Changing a nanobody against Coenzyme PQQ synthesis D

The target is Coenzyme PQQ synthesis D: MKRSEDFSLRNVGGQDILVPLGAKVLDMNALITLNATGRIVWELLAQDRSLEYLVTEVVKEFDIDEDSARGDVQAFLNELGRLGLLKT

The starting nanobody, numbered sequentially rather than by an antibody scheme, is: QVQLVESGGGMVQPGGSLRLSCAASGFTFSDYEMSWVRRAPGKGPEWVSYIASSGYLAIYADSVKGRFTISRDNAKNTLYLQMNSLKPEDTALYYCARHSPDELFVIDYWGQGTQVTVSS

Here is the predicted structure of the unmutated complex.
Amino acid sequence: MKRSEDFSLRNVGGQDILVPLGAKVLDMNALITLNATGRIVWELLAQDRSLEYLVTEVVKEFDIDEDSARGDVQAFLNELGRLGLLKT
Amino acid sequence: QVQLVESGGGMVQPGGSLRLSCAASGFTFSDYEMSWVRRAPGKGPEWVSYIASSGYLAIYADSVKGRFTISRDNAKNTLYLQMNSLKPEDTALYYCARHSPDELFVIDYWGQGTQVTVSS
């Protein structure tokens, strides 16, 4: 799994915001933000990563229960896919 | 039975702040994407903000970006909307809305709403 190259992460006023790039500034009249965990996962997805790799890094970074992290990361990846934010 | 109960609305002057809450019950709250939707007098429903089931990602309508913050506490089954720098055009009935798990951006349940009135 790898993040779409059509979006760039930008911090504006302490908020992590996904910004559409170039000719991909489409019908998105909306602001997309990420929390701290979402930001970490997004940055890791700059390269092709497995679910297990992402879960391992989230558990390590935030010292949270592995089963909880796996559930949350999987749901987040599904939501990214539905929103068109993952590279296919 | 799915229930969504909004609270925290009220009357406030322009530039003021309010924090809305939505208590969810009758379903596994942490499995669902959620939104705030508002209906101003004489207008149809307007989507305000969306939050992923995990809380990792939020989306804001252009009309509220930079002023409103959606958040959730999955341990307390509660959705929030922090509203800052309020304007008269933010006057509306605000609804807590649950997204369908089956269809993208389809709302299957919403509450009774909480009234927000911004007037000088």

Every structure here, and every verdict on whether a change helps, hurts or preserves binding, is computed rather than measured.

The first variant makes S54H in the binder's CDR2 loop. The starting design has no reliable placement on the target, so S54 has no contacts to describe. Should S54H be made, recognition of the target is predicted to deteriorate. The variant cannot be placed either, which leaves the loss unexplained, and the starting design stays as the baseline.

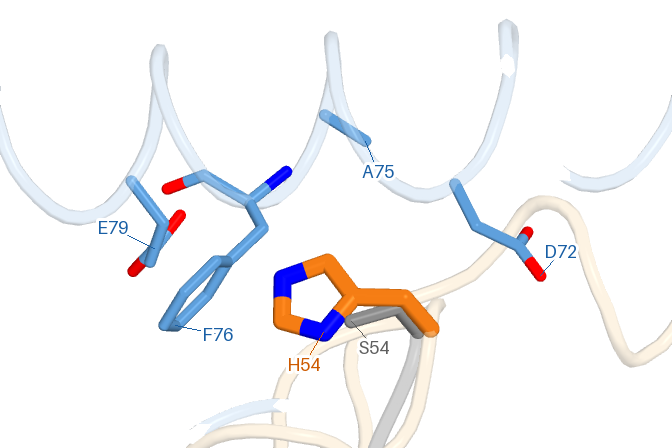
S54H with target D72, A75, F76 and E79, showing the old side chain in gray, the new one in orange and target residues in blue. Only one of the repeated predictions is pictured each time, with dashes for its possible hydrogen bonds; the description keeps to bonds found in a majority of the models.

Next come S54T and Y56F together, both in CDR2 and again without known contacts. Adding the pair is expected to make binding far tighter, and this becomes the baseline. A defined complex now appears, with T54 against target D72. F56 touches target N35, T37, G38, D72 and F76, and its backbone hydrogen-bonds to that of N35. One change adds a methyl group and the other removes a hydroxyl, and this variant cannot say which matters.

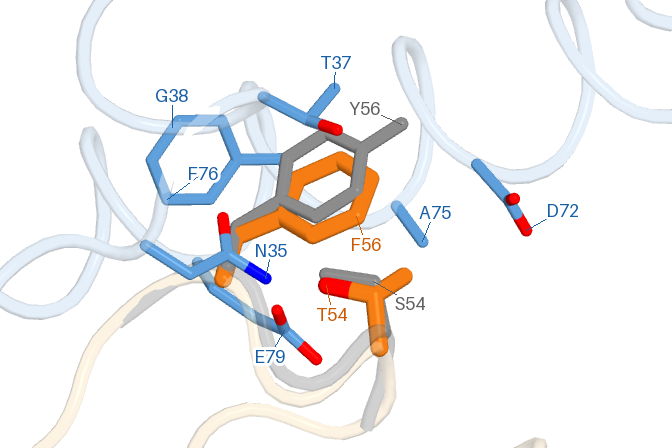
S54T and Y56F with target N35, T37, G38, D72 and F76.

L57H changes a CDR2 leucine that rests on target I32, L34 and F76. The prediction flags it as probably far looser than the baseline. The binder no longer settles into a clear position, plausibly because polar histidine is a poor match for such a greasy patch.

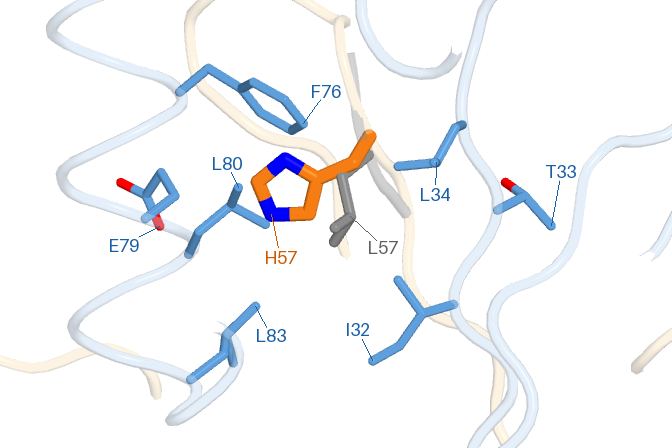
L57H with target I32, L34, F76 and their neighbors.

A58I enlarges the next CDR2 residue, whose backbone hydrogen-bonds to the backbone of target T33. Carrying it, the binder is predicted to bind far worse than the baseline. No dependable complex remains. A bulky, branched side chain may hinder the close approach that backbone pairing needs.

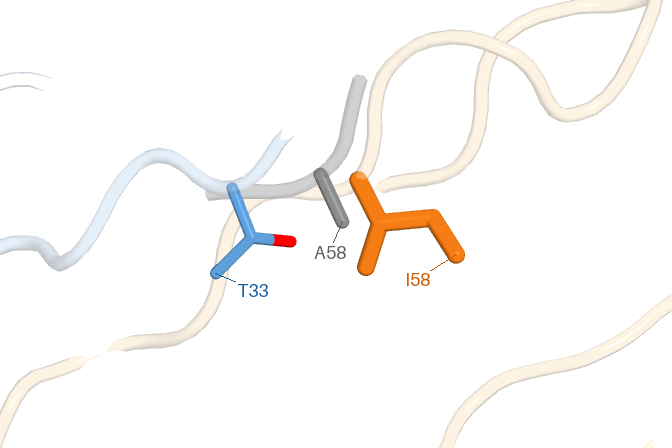
A58I with target T33.

Y50T shortens a CDR2 tyrosine that leans on L83 in a target helix. With this change, modelled recognition deteriorates sharply. The binder's placement becomes uncertain, perhaps because threonine cannot fill the space that the ring occupies.

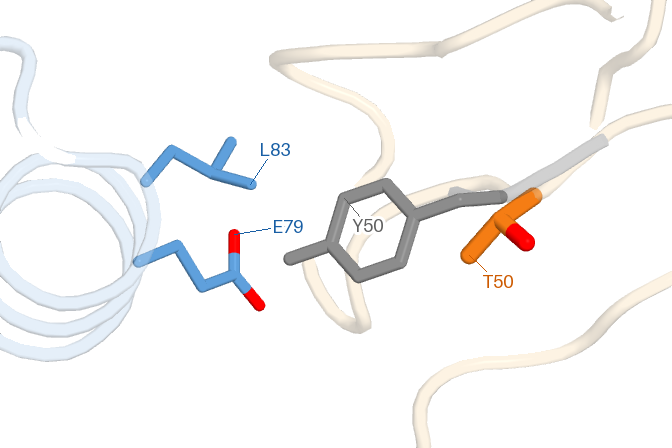
Y50T with target E79 and L83.

G55F puts a ring on a CDR2 glycine whose backbone hydrogen-bonds to target N35. Adding it is expected to make binding much weaker. The variant has no trustworthy docked structure. Glycine allows backbone angles that other residues find costly, and the loop may depend on that freedom.

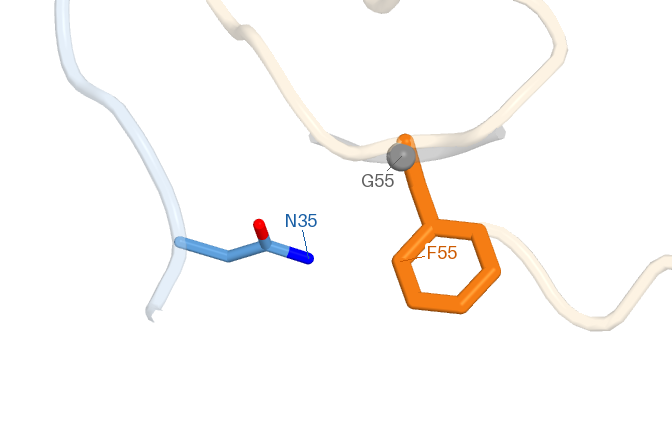
G55F with target N35.

F56L replaces the binder ring that lies among target N35, T37, G38, D72 and F76. It comes out of the computation as probably much looser than the baseline. The binding geometry is no longer clear. Leucine is still hydrophobic, so the size or flatness of the ring seems to count.

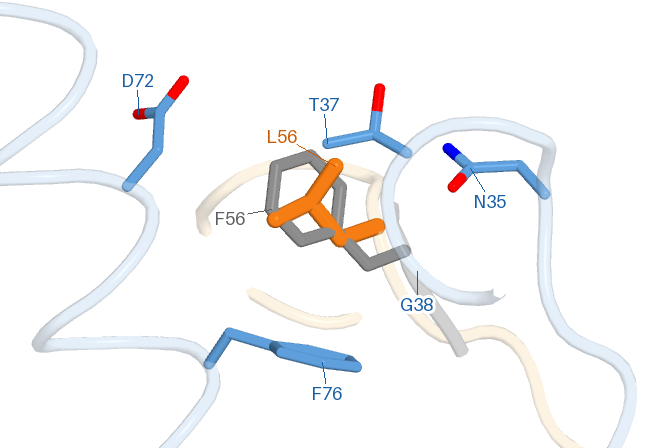
F56L with target N35, T37, G38, D72 and F76.

I59L alters a CDR2 isoleucine that bridges target I32 and L83. With leucine here, the binder is predicted to bind far worse. It cannot be positioned with any certainty. The two side chains have the same atoms, which suggests that the location of the branch matters, either for fit or for keeping the backbone extended.

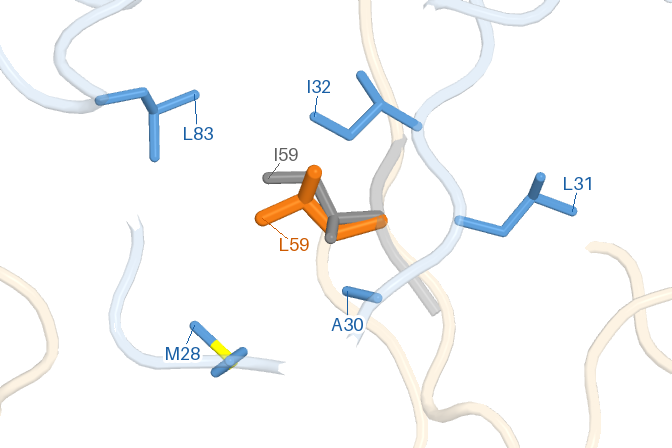
I59L with target M28, A30, L31, I32 and L83.

F56H puts a different ring at the binder position beside target N35, T37, G38, D72 and F76. Should it be made, recognition is expected to fall steeply. No convincing arrangement of the two proteins emerges. Flatness alone appears insufficient when the ring is smaller and more polar.

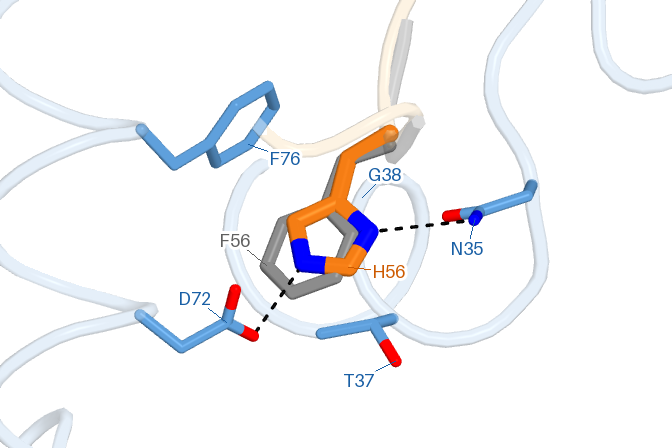
F56H with target N35, T37, G38, D72 and F76.

A52G removes the methyl group from a CDR2 alanine that only grazes target E79. The change is predicted to make binding tighter, and it joins S54T and Y56F in the baseline. G52 still just brushes E79, but binder L57 now reaches target L83. A little more room or flexibility may let the loop settle against the helix.

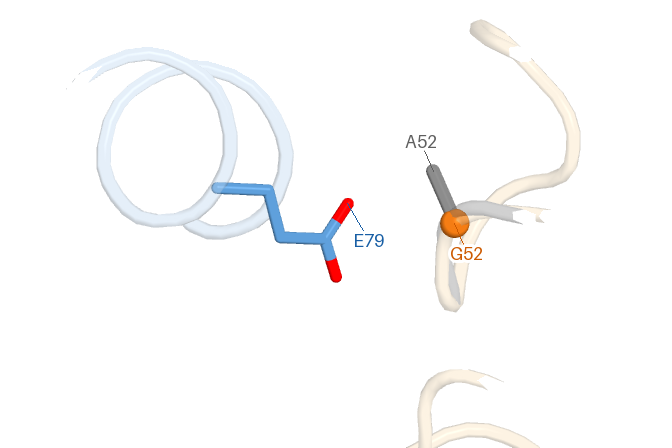
A52G with target E79.

Y50I and S53N arrive together in CDR2. In the new baseline, Y50 lightly contacts target E79 and L83, while S53 hydrogen-bonds to E79 through both backbone and side chain. The pair is flagged as probably far looser in the prediction. I50 has no lasting contact, and N53 keeps only the backbone bond. Binder E33 also loses its packing against target E79, as does binder F105 against target L83. Either change could be unsettling this side of the interface.

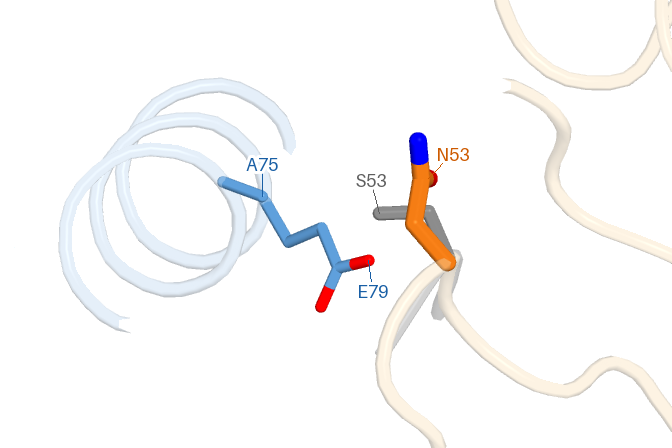
S53N with target A75 and E79.

G55L returns to the binder glycine that bonds through its backbone to target N35. Carrying leucine, the binder is modelled as binding far worse than the baseline. The hydrogen bond survives, but neighboring F56 no longer presses against N35. As with G55F, a large side chain may distort the loop.

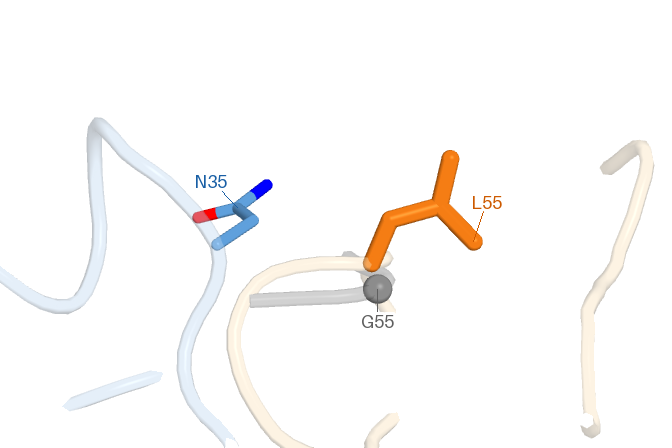
G55L with target N35.

L57D is paired with E103D in CDR3. L57 sits against target I32, L34, F76 and L83, whereas E103 has no consistent partner. With both changes, predicted recognition deteriorates greatly. The complex loses its definition. Burying a charge among hydrophobic residues is the likelier cause and would agree with L57H, although the two changes are not separated.

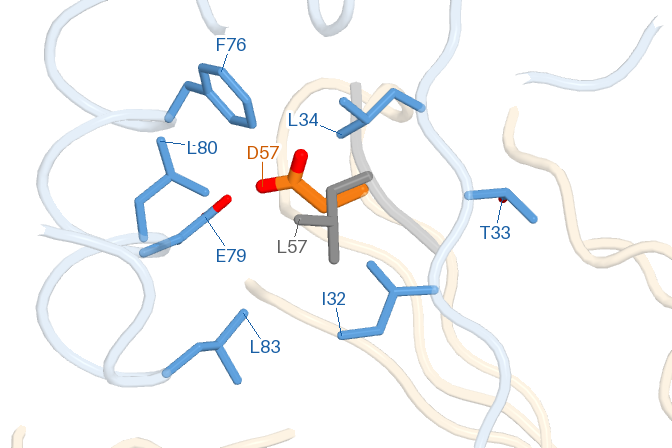
L57D, laid onto the earlier design's pose, with target I32, L34, F76 and L83.

F56Y restores the binder's original tyrosine where phenylalanine meets target N35, T37, G38, D72 and F76. Adding the hydroxyl is expected to leave binding about the same, and the baseline keeps F56. Y56 holds the backbone bond to N35 and all the packing except that against N35. Either six-membered ring seems to serve. This hints that S54T drove the earlier large gain, though the comparison now includes G52.

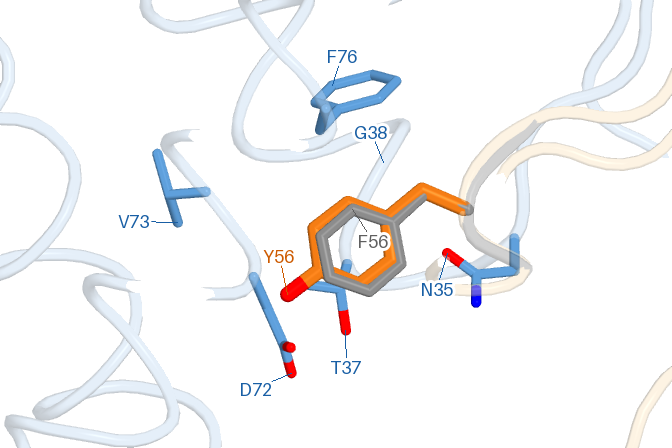
F56Y with target N35, T37, G38, D72, V73 and F76.

A58Y and E103D change the binder alanine paired with target T33 and the CDR3 glutamate that lacks a steady contact. The computed verdict is probably looser than the baseline. Y58 keeps the backbone bond and lies against target T33, L34 and N35. Binder Y50 gains packing and a hydrogen bond with target E79, and binder L104 reaches target L83. However, binder S53 loses its hydrogen bonds to E79, and binder E33 its packing there. The new contacts apparently fail to repay those losses, though neither change can take the blame alone.

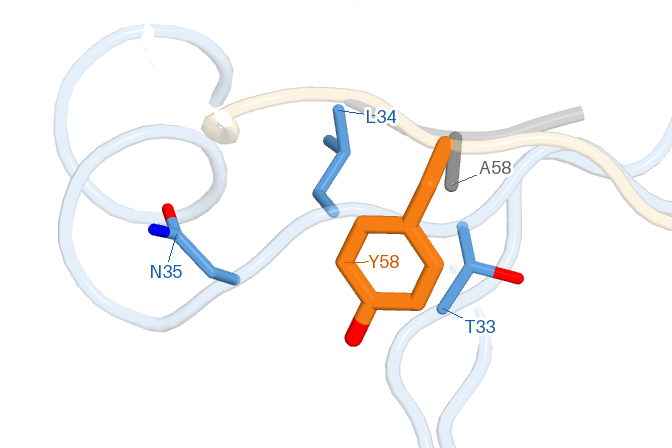
A58Y with target T33, L34 and N35.

F56L and A58S combine changes to the binder ring beside target N35, T37, G38, D72 and F76 and to the alanine opposite target T33. Carrying both, the binder is predicted to bind much worse. The backbone bonds at both positions persist, but L56 misses D72, and the binder's framework residue Y60 stops packing against target L31. Since F56L was damaging alone, it may be enough to explain this, and the effect of serine remains unknown.

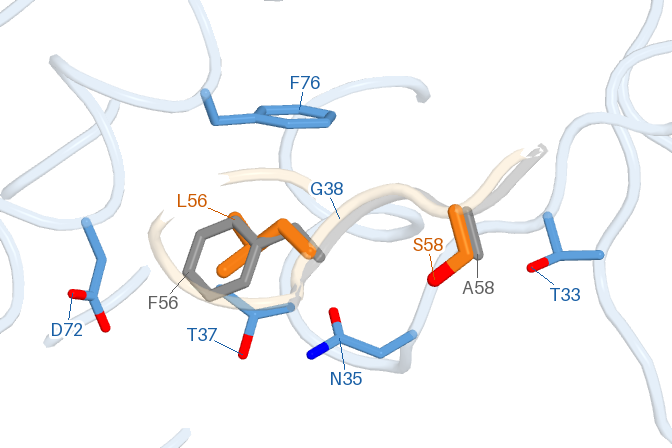
F56L and A58S with target T33, N35, T37, G38, D72 and F76.

L57M offers a longer, more flexible side chain where binder leucine meets target I32, L34, F76 and L83. Should it be made, recognition is expected to continue essentially unaltered, so the baseline stands. M57 keeps those partners and adds target E79 and L80. The wider reach may be offset by the cost of holding a flexible chain still.

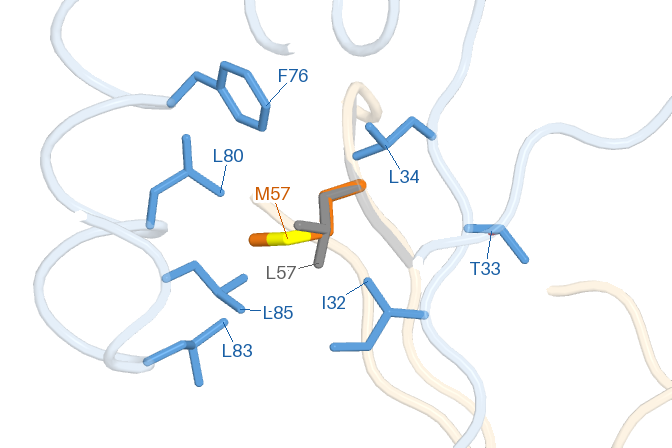
L57M with target I32, L34, F76, L80 and L83.

L104I changes a CDR3 leucine lying against target R82. The swap is predicted to make little difference to binding and is not carried forward. I104 touches the same arginine, suggesting that this contact is not fussy about branching.

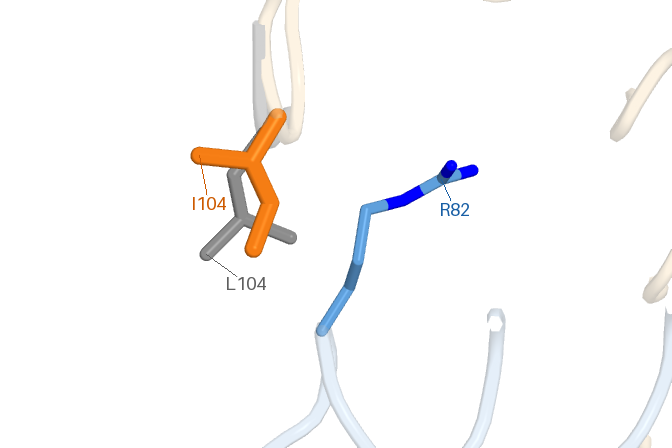
L104I with target R82.

L57I moves the branch of the binder leucine that contacts target I32, L34, F76 and L83. The prediction marks it as probably tighter, and it becomes the baseline. I57 keeps I32, L34 and F76 but gives up L83, so the contacts alone do not explain the gain. Isoleucine favors extended backbones and may steady this stretch beside the target's strand.

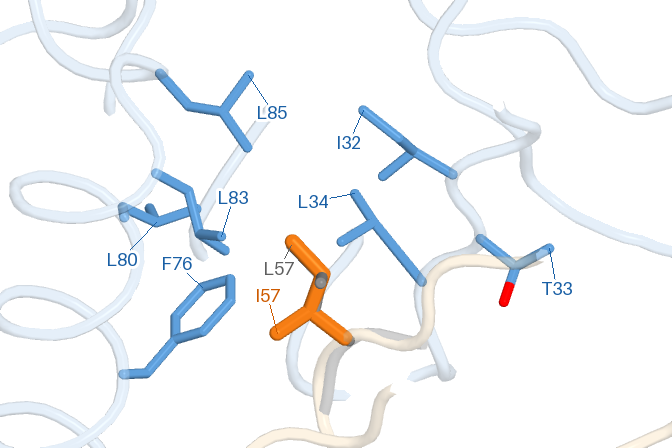
L57I with target I32, L34, F76, L80 and L83.

The best design overall carries A52G, S54T, Y56F and L57I. It is predicted to bind far better than the start, with moderate confidence in the modelled interface.

Its sequence is: QVQLVESGGGMVQPGGSLRLSCAASGFTFSDYEMSWVRRAPGKGPEWVSYIGSTGFIAIYADSVKGRFTISRDNAKNTLYLQMNSLKPEDTALYYCARHSPDELFVIDYWGQGTQVTVSS

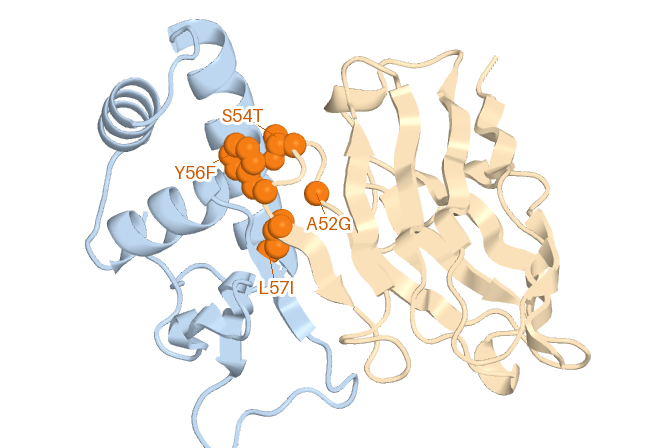
The whole final complex, with the target in pale blue, the binder in pale orange and side chains that differ from the start as orange spheres.

Against this target, the predictions favor a binder whose CDR2 runs along the strand and covers the hydrophobic face of the adjacent helix. Binder F56, A58 and Y60 pair backbone to backbone with target N35, T33 and L31, respectively. Along that stretch, they favor phenylalanine or tyrosine at 56, a hydrophobic side chain at 57 with isoleucine the best tried, alanine at 58 and isoleucine at 59.

Facing the helix, the favored binder has tyrosine at 50 against target L83, serine at 53 hydrogen-bonding to target E79 and threonine at 54 against target D72, with glycines at 52 and 55 in the loop. Binder E33 in CDR1 adds a salt bridge to target R82, and CDR3 supplies leucine or isoleucine at 104 against R82 and phenylalanine at 105 against L83. The predictions argue against large side chains at binder positions 55 and 58, polar or charged ones at 57, histidine at 54 or 56, leucine at 56 or 59, and losing the ring at 50. They also give no automatic reward for touching more of the target.